# Minibinder substitutions against SsrA-binding protein

The target is SsrA-binding protein from Campylobacter jejuni subsp. doylei.

Target sequence: MKIIARNKKALFDYSIIERFEAGIVLKGSEVVALRAGRANLKDSFVRIIKSEIFLLNSHISLLHTTHSFYKHEERGARKLLMHRKQIDKLLGKVSIEGYTIVALDLYFNTKNKVKATLALAKGKNLHDKRETLKKKQADLEARAAMKNYK

Starting binder sequence: SKFRKLFIRFLKALRKAAKKELKKNPDSKELKLLLFLVEEALEKAEAGKKVTIKTFNDFYDMAYIIYEGGDVSDKDSWEKIFDLAFDVLDEMLQ

Modelled complex:
């Protein structure tokens, strides 16, 4: 298994509830770009449209070696492949407020096929993580001051 | 046990990366805080004390904020930290 891209922001933004593996329908130019590691999952999302499931707004770069006749859309919609039973489960879950589907990573499996890890996820509270870090720093400084005072 | 082992590996990688970044930015309060908390968490985890998902998430958030700040000098070390973080997530969801 070789990782192509990880969605680091997704773990910052969401609590992960359950993971699913999916195949992904790709053009040849996209596969070549993925072998070069030219993908970005930041701010991508997953939608179920007419009973099919899609990865939206993911970025797969055009390489300078890509022929003009075979260029792909860098942020084009990409159909995901998974069992119908799993798609139905996800559809039922995303009807619940606060739940969504995210893509956690893209990888080459042991058979050299591109796969995506999807996740059922719940949004975290809208709180500035930098503010939280500042509060932790203030607590640390207070703890150090009290130790020295005693 | 496998969660504890993976969490300790994650913390050790984070400690190593934080120490390296602190050498290049010795006045960073964020790196000093991270390093202090990582050392405290390692001591507890290696002593067999309870390790929690909340604690992992707190460290993940701190690591992400530092990485996205854009000034990490050793991106390969930070990529390994995030690889370990995804391994911890995988174990949590077993």
């Amino acid at each position: 298994m070789k990782i192509i891209a990880r969605n680091k922001k997704a773990l910052f933004d969401y609590s992960i509830i359950e993971r699913f593996e999916a195949g992904i329908v790709l053009k040849g130019s996209e596969v070549v770009a993925l072998r070069a590691g030219r993908a970005n999952l930041k701010d991508s999302f997953v939608r179920i449209i007419k009973s099919e499931i899609f990865l939206l707004n993911s970025h797969i770069s055009l390489l300078h070696t890509t022929h003009s006749f075979y260029k792909h859309e860098e942020r084009g919609a990409r159909k995901l492949l998974m069992h119908r039973k799993q798609i139905d489960k996800l559809l039922g879950k995303v009807s619940i407020e606060g739940y969504t589907i995210v893509a956690l990573d893209l990888y080459f499996n042991t058979k050299n096929k591109v796969k995506a890890t999807l996740a059922l996820a719940k949004g975290k509270n809208l709180h500035d993580k930098r503010e939280t870090l500042k509060k932790k720093q203030a607590d640390l400084e207070a703890r150090a001051a009290m130790k020295n005072y005693k | 046990s496998k969660f504890r082992k993976l969490f300790i590996r994650f913390l050790k990688a984070l400690r190593k990366a934080a120490k390296k970044e602190l050498k290049k930015n010795p006045d960073s309060k964020e790196l000093k805080l991270l390093l202090f908390l990582v050392e405290e968490a390692l001591e507890k985890a290696e002593a067999g004390k309870k390790v929690t998902i909340k604690t992992f998430n707190d460290f993940y958030d701190m690591a992400y904020i530092i990485y996205e700040g854009g000034d990490v000098s050793d991106k390969d070390s930070w990529e390994k930290i995030f690889d370990l973080a995804f391994d911890v997530l995988d174990e949590m969801l077993q």

All structures and binding outcomes here are computed predictions, not measurements.

## Design 1: leucine 33 to phenylalanine, tyrosine 60 to phenylalanine, tyrosine 64 to histidine

Binder Leu33, on helix 2, rests against target Leu133, Lys136, Gln137 and Leu140. On helix 3, binder Tyr60 hydrogen-bonds to the target's Lys8 backbone and touches Leu11 and Phe12, while binder Tyr64 lies against target Lys8, Lys9 and Phe12.

This variant may well bind far less tightly than the parent sequence, and no reliable complex is predicted. Losing the Tyr60 hydroxyl, shrinking the ring at 64 or crowding position 33 could each contribute.

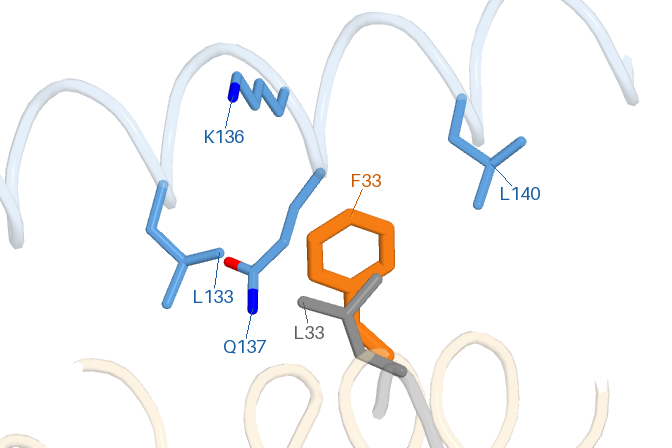
Binder leucine 33 to phenylalanine beside target Leu133, Lys136, Gln137 and Leu140, with the old side chain gray, the new one orange and target residues blue. The close-ups each come from a single predicted structure, whose polar contacts are dashed; only those that persist from model to model count as bonds in the text.

## Design 2: alanine 41 to glycine, isoleucine 65 to methionine

Binder Ala41, on helix 2, has no lasting target contact. Binder Ile65, on helix 3, meets target Phe12, Lys129 and Arg130.

Predicted binding strength seems about level with the parent sequence, which is retained. Gly41 stays uninvolved, while Met65 keeps target Phe12 and exchanges Lys129 and Arg130 for Leu133, plausibly an even trade in nonpolar packing.

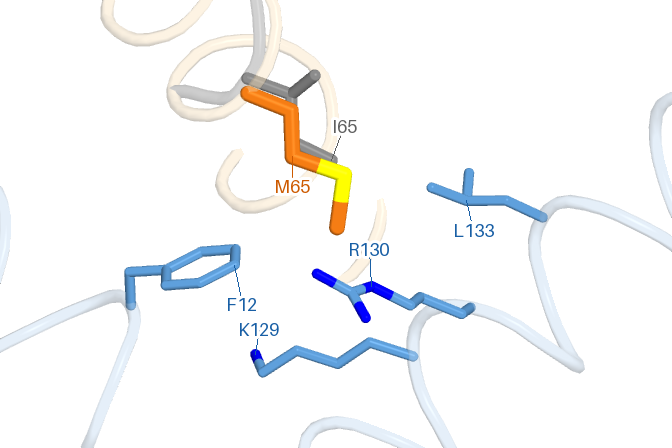
Isoleucine 65 to methionine, with target Phe12, Lys129, Arg130 and Leu133.

## Design 3: lysine 29 to histidine, phenylalanine 86 to methionine

Binder Lys29, on helix 2, leans on target Gln137. Binder Phe86, on helix 4, sits against target Arg6, Leu11 and Leu104.

Placed in the parent sequence, these substitutions shift predicted binding very unfavorably. His29 only grazes target Gln137, and Met86 loses Leu11, although binder Asp58 gains packing against target Lys136. A flexible chain may cover the target's leucines less well than a ring, but either substitution could be responsible.

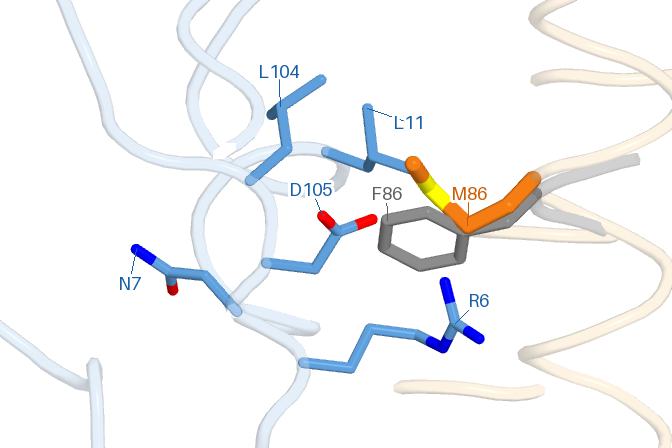
Phenylalanine 86 to methionine, with target Arg6, Leu11 and Leu104.

## Design 4: leucine 33 to tyrosine, tyrosine 64 to tryptophan

Binder Leu33 lies along the target helix from Leu133 to Leu140, and binder Tyr64 covers target Lys8, Lys9 and Phe12.

The variant may well bind far more weakly than the parent sequence, by prediction. Both larger rings keep their partners, Tyr33 adds hydrogen bonds to the target's Lys136 and Gln137 backbone, and binder Ile65 reaches target Leu133. Binder Tyr67 loses target Lys8, and binder Glu68 loses its salt bridge to target Lys42. These mixed changes do not readily explain so large a drop.

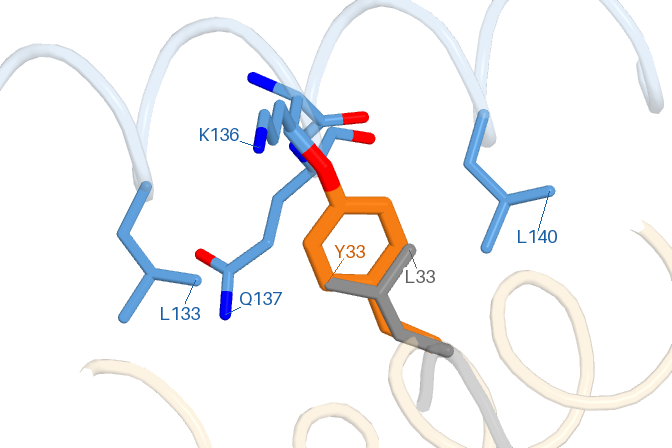
Leucine 33 to tyrosine, with target Leu133, Lys136, Gln137 and Leu140.

## Design 5: tyrosine 64 to arginine, aspartate 83 to histidine

Binder Tyr64 sits by target Lys8, Lys9 and Phe12. Binder Asp83, on helix 4, forms a salt bridge with target Arg6.

Computed binding seems far weaker than for the parent sequence, and the binder finds no dependable placement. Adding a positive charge and removing a negative one both probably suit this basic target surface poorly.

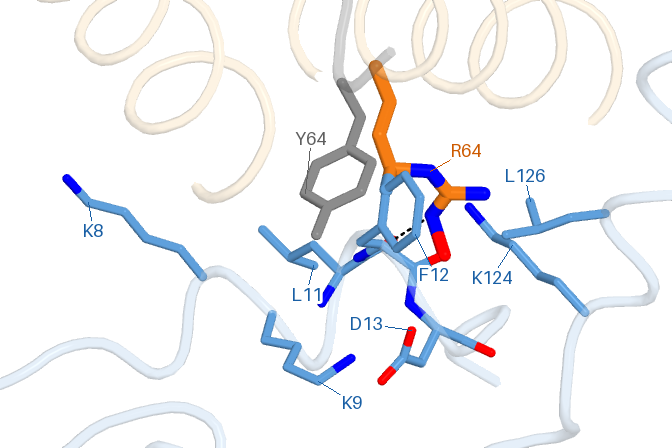
Tyrosine 64 to arginine, with target Lys8, Lys9 and Phe12.

## Design 6: methionine 62 to alanine, phenylalanine 86 to tyrosine, aspartate 90 to glutamate

Binder Met62, on helix 3, touches target Leu133. On helix 4, binder Phe86 meets target Arg6, Leu11 and Leu104, and binder Asp90 pairs with target Arg19.

In the parent sequence, these substitutions are predicted to weaken binding greatly. Ala62 loses its contact, and Glu90 touches target Arg19 without the salt bridge. Tyr86 keeps its packing and hydrogen-bonds to the target's Asn7 and Leu104 backbone. Uncovering target Leu133 is one plausible cost, though no substitution is isolated.

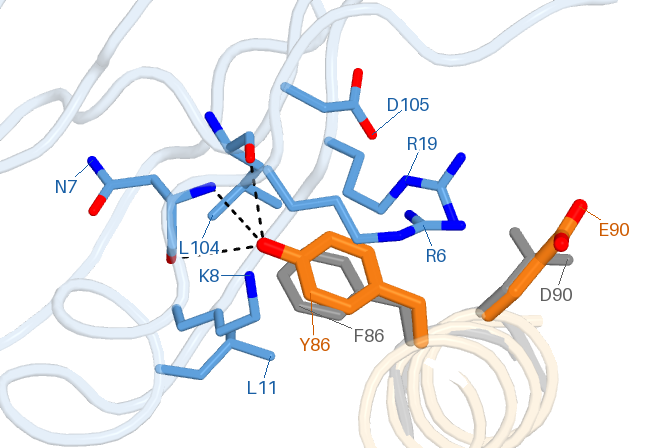
Phenylalanine 86 to tyrosine and aspartate 90 to glutamate, with target Arg6, Asn7, Leu11, Arg19 and Leu104.

## Design 7: phenylalanine 36 to leucine, aspartate 61 to threonine, tyrosine 64 to glutamine

Binder Phe36, on helix 2, contacts target Leu140 and Arg143. Binder Asp61, on helix 3, touches target Phe12 and forms a salt bridge with Lys129. Binder Tyr64 adjoins target Lys8, Lys9 and Phe12.

This variant may well bind much less tightly than the parent sequence, and its predicted position shifts. Leu36 keeps only target Leu140, and Thr61 only uncharged contact with Lys129. Gln64 hydrogen-bonds to target Lys124 and the Phe12 backbone, but binder Tyr60 loses its hydrogen bond and binder Ile65 leaves Phe12. The new polar contacts apparently cannot replace the original fit.

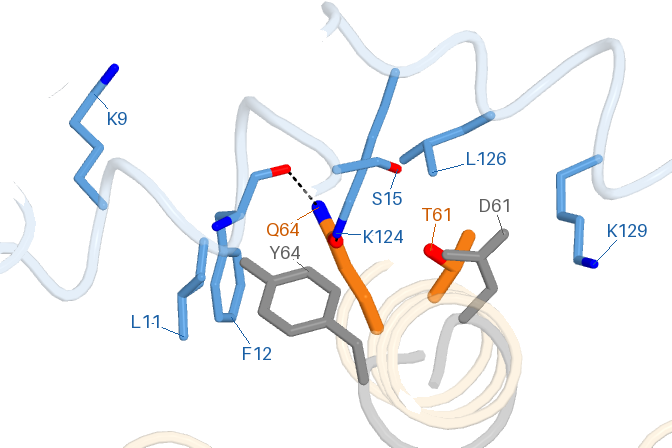
Tyrosine 64 to glutamine and aspartate 61 to threonine, with target Lys9, Phe12, Lys124, Leu126 and Lys129.

## Design 8: methionine 62 to phenylalanine, phenylalanine 86 to alanine, leucine 93 to isoleucine

Binder Met62 contacts target Leu133, and binder Phe86 contacts target Arg6, Leu11 and Leu104. Binder Leu93, at the end of helix 4, touches target Ile16 and Arg19.

Predicted affinity seems far below that of the parent sequence, with no trustworthy complex. Alanine probably leaves a gap where the Phe86 ring sat, though the other substitutions may also matter.

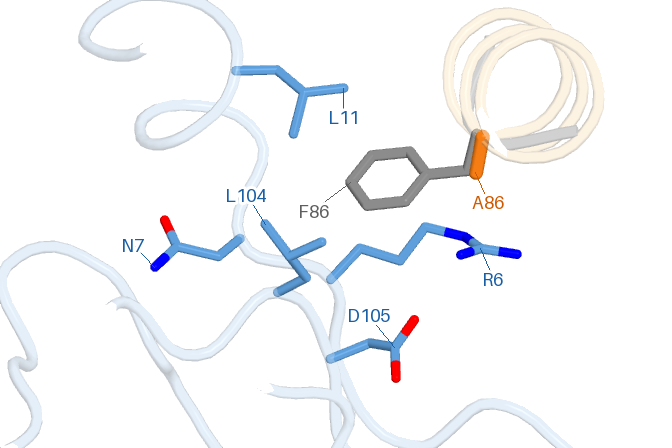
Phenylalanine 86 to alanine, laid onto the parent sequence's pose, with target Arg6, Leu11 and Leu104.

## Design 9: leucine 33 to lysine, tyrosine 60 to phenylalanine, isoleucine 65 to glutamine

Binder Leu33 and Ile65 together contact the target stretch from Lys129 to Leu140, and Ile65 also touches Phe12. Binder Tyr60 hydrogen-bonds to the target's Lys8 backbone.

Introduced into the parent sequence, these substitutions sharply lower predicted binding. The binder moves: Lys33 disengages, Phe60 lacks the hydrogen bond, and Gln65 keeps only target Phe12. Binder Asp61 and Met62 lose target Lys129 and Leu133, respectively. Polar replacements at 33 and 65 likely loosen the hold on this target helix.

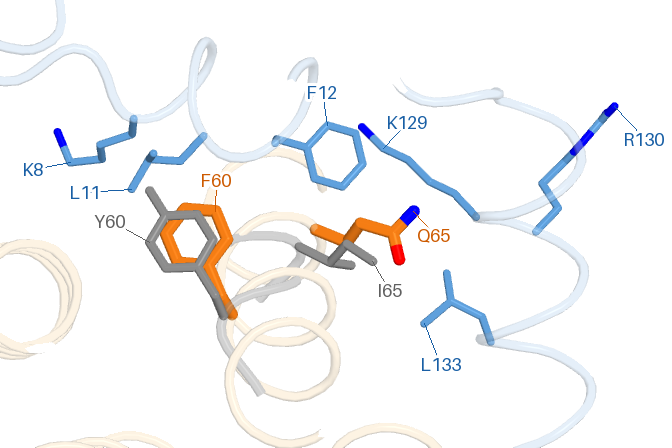
Tyrosine 60 to phenylalanine and isoleucine 65 to glutamine, with target Lys8, Phe12, Lys129 and Arg130.

## Design 10: glutamate 79 to methionine, phenylalanine 86 to tyrosine

On helix 4, binder Glu79 forms a salt bridge with target Lys8, and binder Phe86 nestles against target Arg6, Leu11 and Leu104.

The prediction is that this variant may well bind less tightly than the parent sequence. Met79 merely touches target Lys8, while Tyr86 again hydrogen-bonds to the target's Asn7 and Leu104 backbone. The lost charge pair may outweigh those bonds, or burying the hydroxyl may itself be costly.

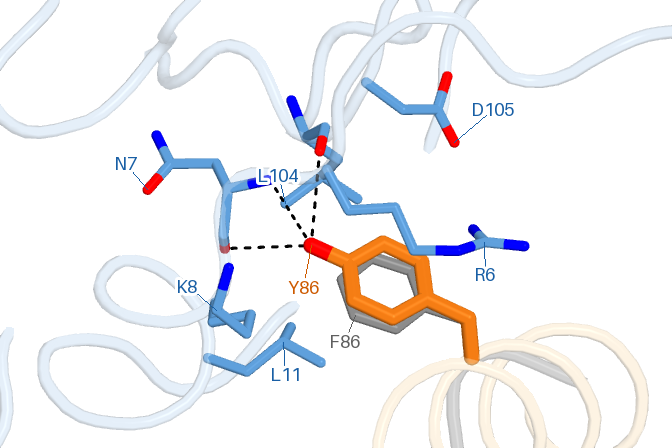
Phenylalanine 86 to tyrosine, with target Arg6, Asn7, Leu11 and Leu104.

## Design 11: leucine 33 to isoleucine, phenylalanine 36 to valine, tyrosine 64 to arginine

Binder Leu33 and Phe36 flank target Leu140, and binder Tyr64 lies against target Lys8, Lys9 and Phe12.

Modelled binding seems far weaker than for the parent sequence, and no convincing complex emerges. Arg64 again brings positive charge toward target lysines, while beta-branched residues at 33 and 36 may reach less far and destabilize helix 2.

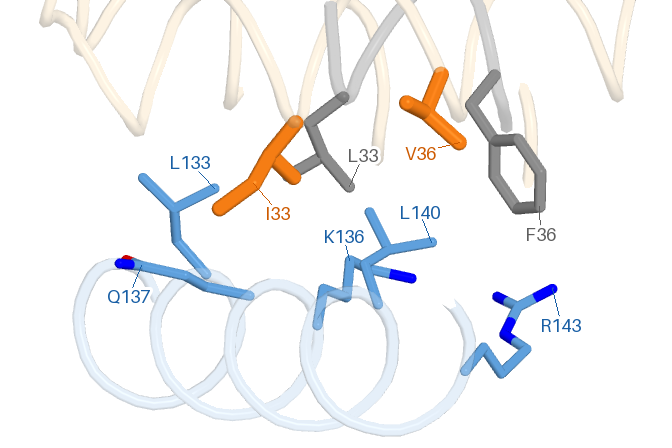
Leucine 33 to isoleucine and phenylalanine 36 to valine, with target Leu133, Leu140 and Arg143.

## Design 12: phenylalanine 36 to glutamine, tyrosine 60 to aspartate, isoleucine 65 to valine

Binder Phe36 contacts target Leu140 and Arg143. Binder Tyr60 and Ile65 both touch target Phe12, with Tyr60 also meeting Leu11 and the Lys8 backbone.

These substitutions, placed in the parent sequence, greatly reduce expected binding and leave its geometry uncertain. Each removes nonpolar surface, which suggests that extra negative charge cannot replace packing, even on a basic target.

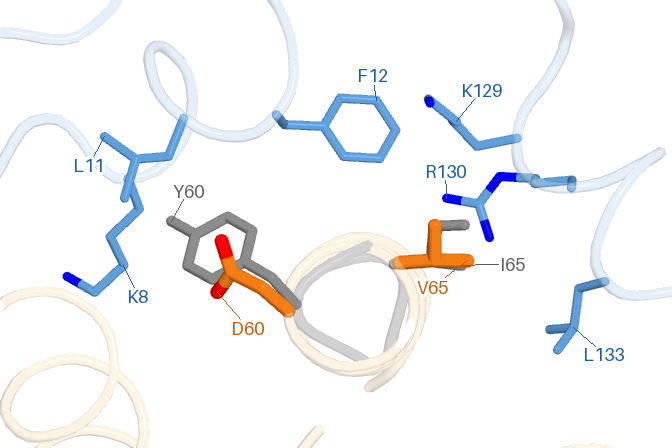
Isoleucine 65 to valine and tyrosine 60 to aspartate, laid onto the parent sequence's pose, with target Lys8, Leu11, Phe12 and Lys129.

## Design 13: aspartate 58 to glutamate, isoleucine 65 to methionine, aspartate 90 to methionine

Binder Asp58, on helix 3, forms a salt bridge with target Lys136, as binder Asp90 does with target Arg19. Binder Ile65 touches target Phe12, Lys129 and Arg130.

This variant may well bind more tightly, as predicted against the parent sequence, and it becomes the new parent. Glu58 only brushes target Lys136, while Met65 adds Leu133 to the old contacts. Met90 lies against target Arg19, Leu104 and Thr117, and its backbone hydrogen-bonds to Arg19. Binder Asp83 gains a salt bridge to target Lys8, though binder Leu89 and Leu93 lose target Ile16, and binder Tyr67 loses Lys8. Since Met65 brought no gain in design 2, the wider packing of Met90 is a plausible but unisolated cause.

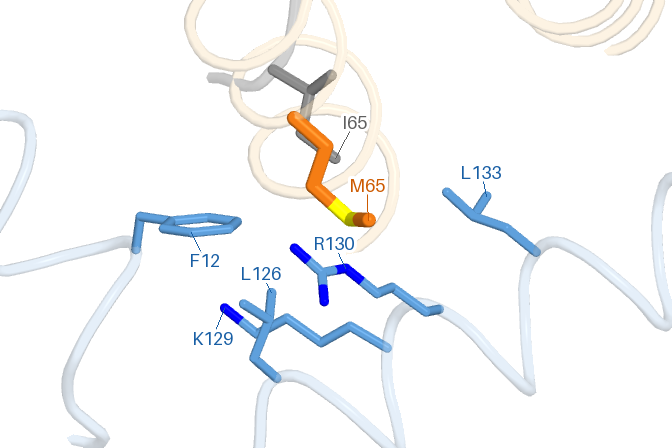
Isoleucine 65 to methionine, with target Phe12, Lys129, Arg130 and Leu133.

## Design 14: aspartate 61 to asparagine, tyrosine 64 to glutamine, aspartate 87 to asparagine

Binder Asp61 now forms salt bridges with target Lys124 and Lys129, and binder Asp87, on helix 4, with target Arg6. Binder Tyr64 still covers target Lys8, Lys9 and Phe12.

Predicted binding strength seems far lower than for the parent sequence, with no settled placement. Neutral amides cannot form the salt bridges, and losing the ring at 64 probably compounds the cost.

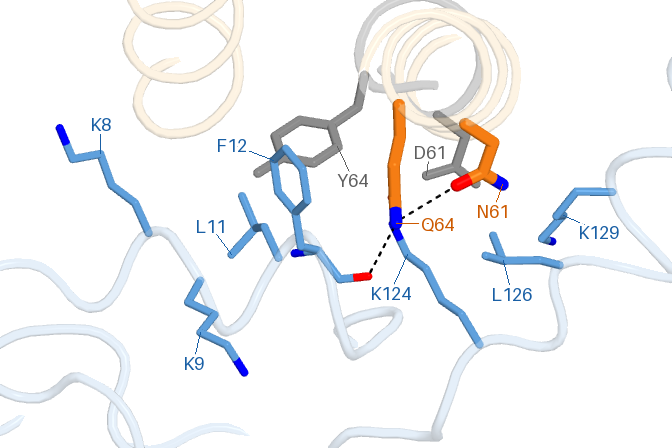
Tyrosine 64 to glutamine and aspartate 61 to asparagine, with target Lys8, Phe12, Lys124 and Lys129.

## Design 15: glutamate 40 to proline, methionine 65 to phenylalanine, aspartate 83 to valine

Binder Glu40, on helix 2, pairs with target Arg143, and binder Asp83 with target Arg6 and Lys8. Binder Met65 spans target Phe12, Lys129, Arg130 and Leu133.

In the parent sequence, these substitutions shift computed binding strongly downward. Pro40 loses contact, Phe65 only skims target Arg130, and Val83 touches Arg6 without charge pairing. Binder Asp87 also loses its salt bridge, although binder Leu89 and Leu93 regain target Ile16. Lost charge pairs, an ill-fitting ring and proline within a helix could all contribute.

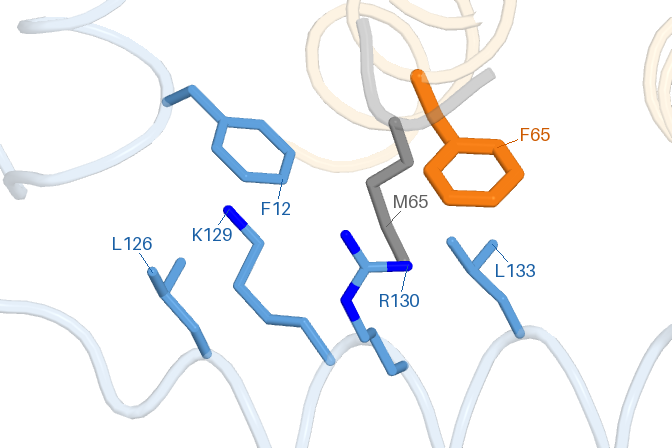
Methionine 65 to phenylalanine, with target Phe12, Lys129, Arg130 and Leu133.

## Design 16: asparagine 57 to serine, methionine 62 to isoleucine

On helix 3, binder Asn57 makes only glancing contact with target Lys124, and binder Met62 rests on target Leu133.

This variant may well bind more tightly than the parent sequence in the prediction, and both substitutions are kept. Ser57 has no persistent contact, Ile62 retains target Leu133, and binder Leu93 regains target Ile16. The less flexible isoleucine may seat more firmly, but the contacts do not clearly explain the gain.

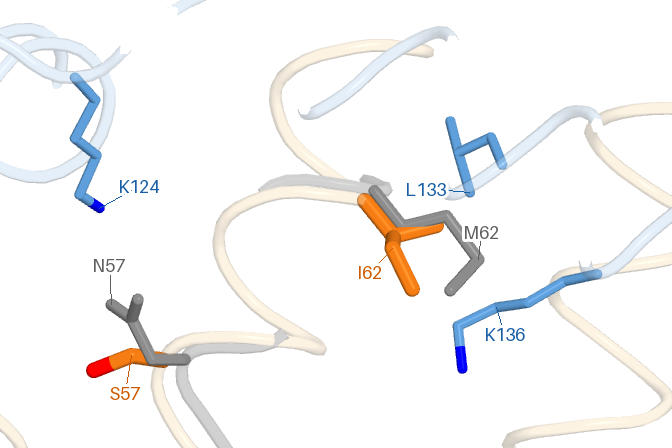
Methionine 62 to isoleucine and asparagine 57 to serine, with target Lys124, Leu133 and Lys136.

## The resulting binder and the target's preferences

Design 16 is the best overall, with a confidently modelled interface and stronger predicted binding than the start. It carries Ser57, Glu58, Ile62, Met65 and Met90.

Final binder sequence: SKFRKLFIRFLKALRKAAKKELKKNPDSKELKLLLFLVEEALEKAEAGKKVTIKTFSEFYDIAYMIYEGGDVSDKDSWEKIFDLAFDVLMEMLQ

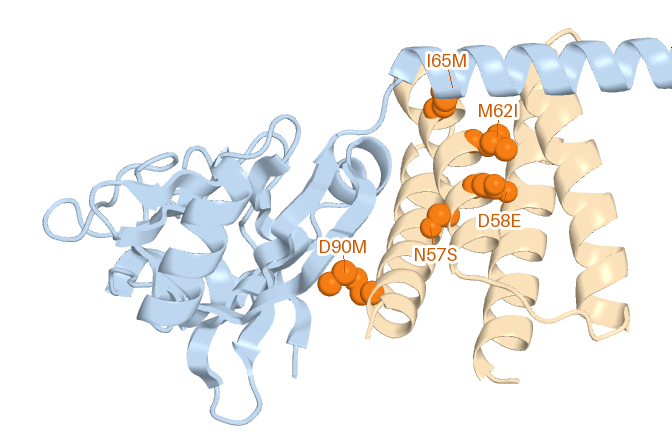
The final complex, with the target pale blue, the binder pale orange and side chains that differ from the start as orange spheres.

The predictions favor nonpolar packing bordered by acidic residues, although grouped substitutions leave individual contributions uncertain. Around target Lys8, Leu11 and Phe12, they favor binder Tyr60, with its hydrogen bond to the backbone, and Tyr64. Binder Phe86 suits target Leu11 and Leu104, with Met90 extending the packing to Thr117. Along the target helix from Lys129 to Leu140, they favor binder Leu33, Phe36, isoleucine at 62 and a nonaromatic hydrophobic residue such as methionine at 65.

Acidic binder residues are favored at 61, facing target Lys124 and Lys129, and at 79, 83 and 87, facing target Arg6 and Lys8. The starting salt bridges at 58 and 90 appear dispensable.

The predictions disfavor designs that add positive charge at 33 or 64, shrink the aromatic anchors, neutralize the acidic border, put proline in helix 2, or place rings at 33, 62 or 65. Extra hydrogen bonds do not by themselves ensure stronger predicted binding.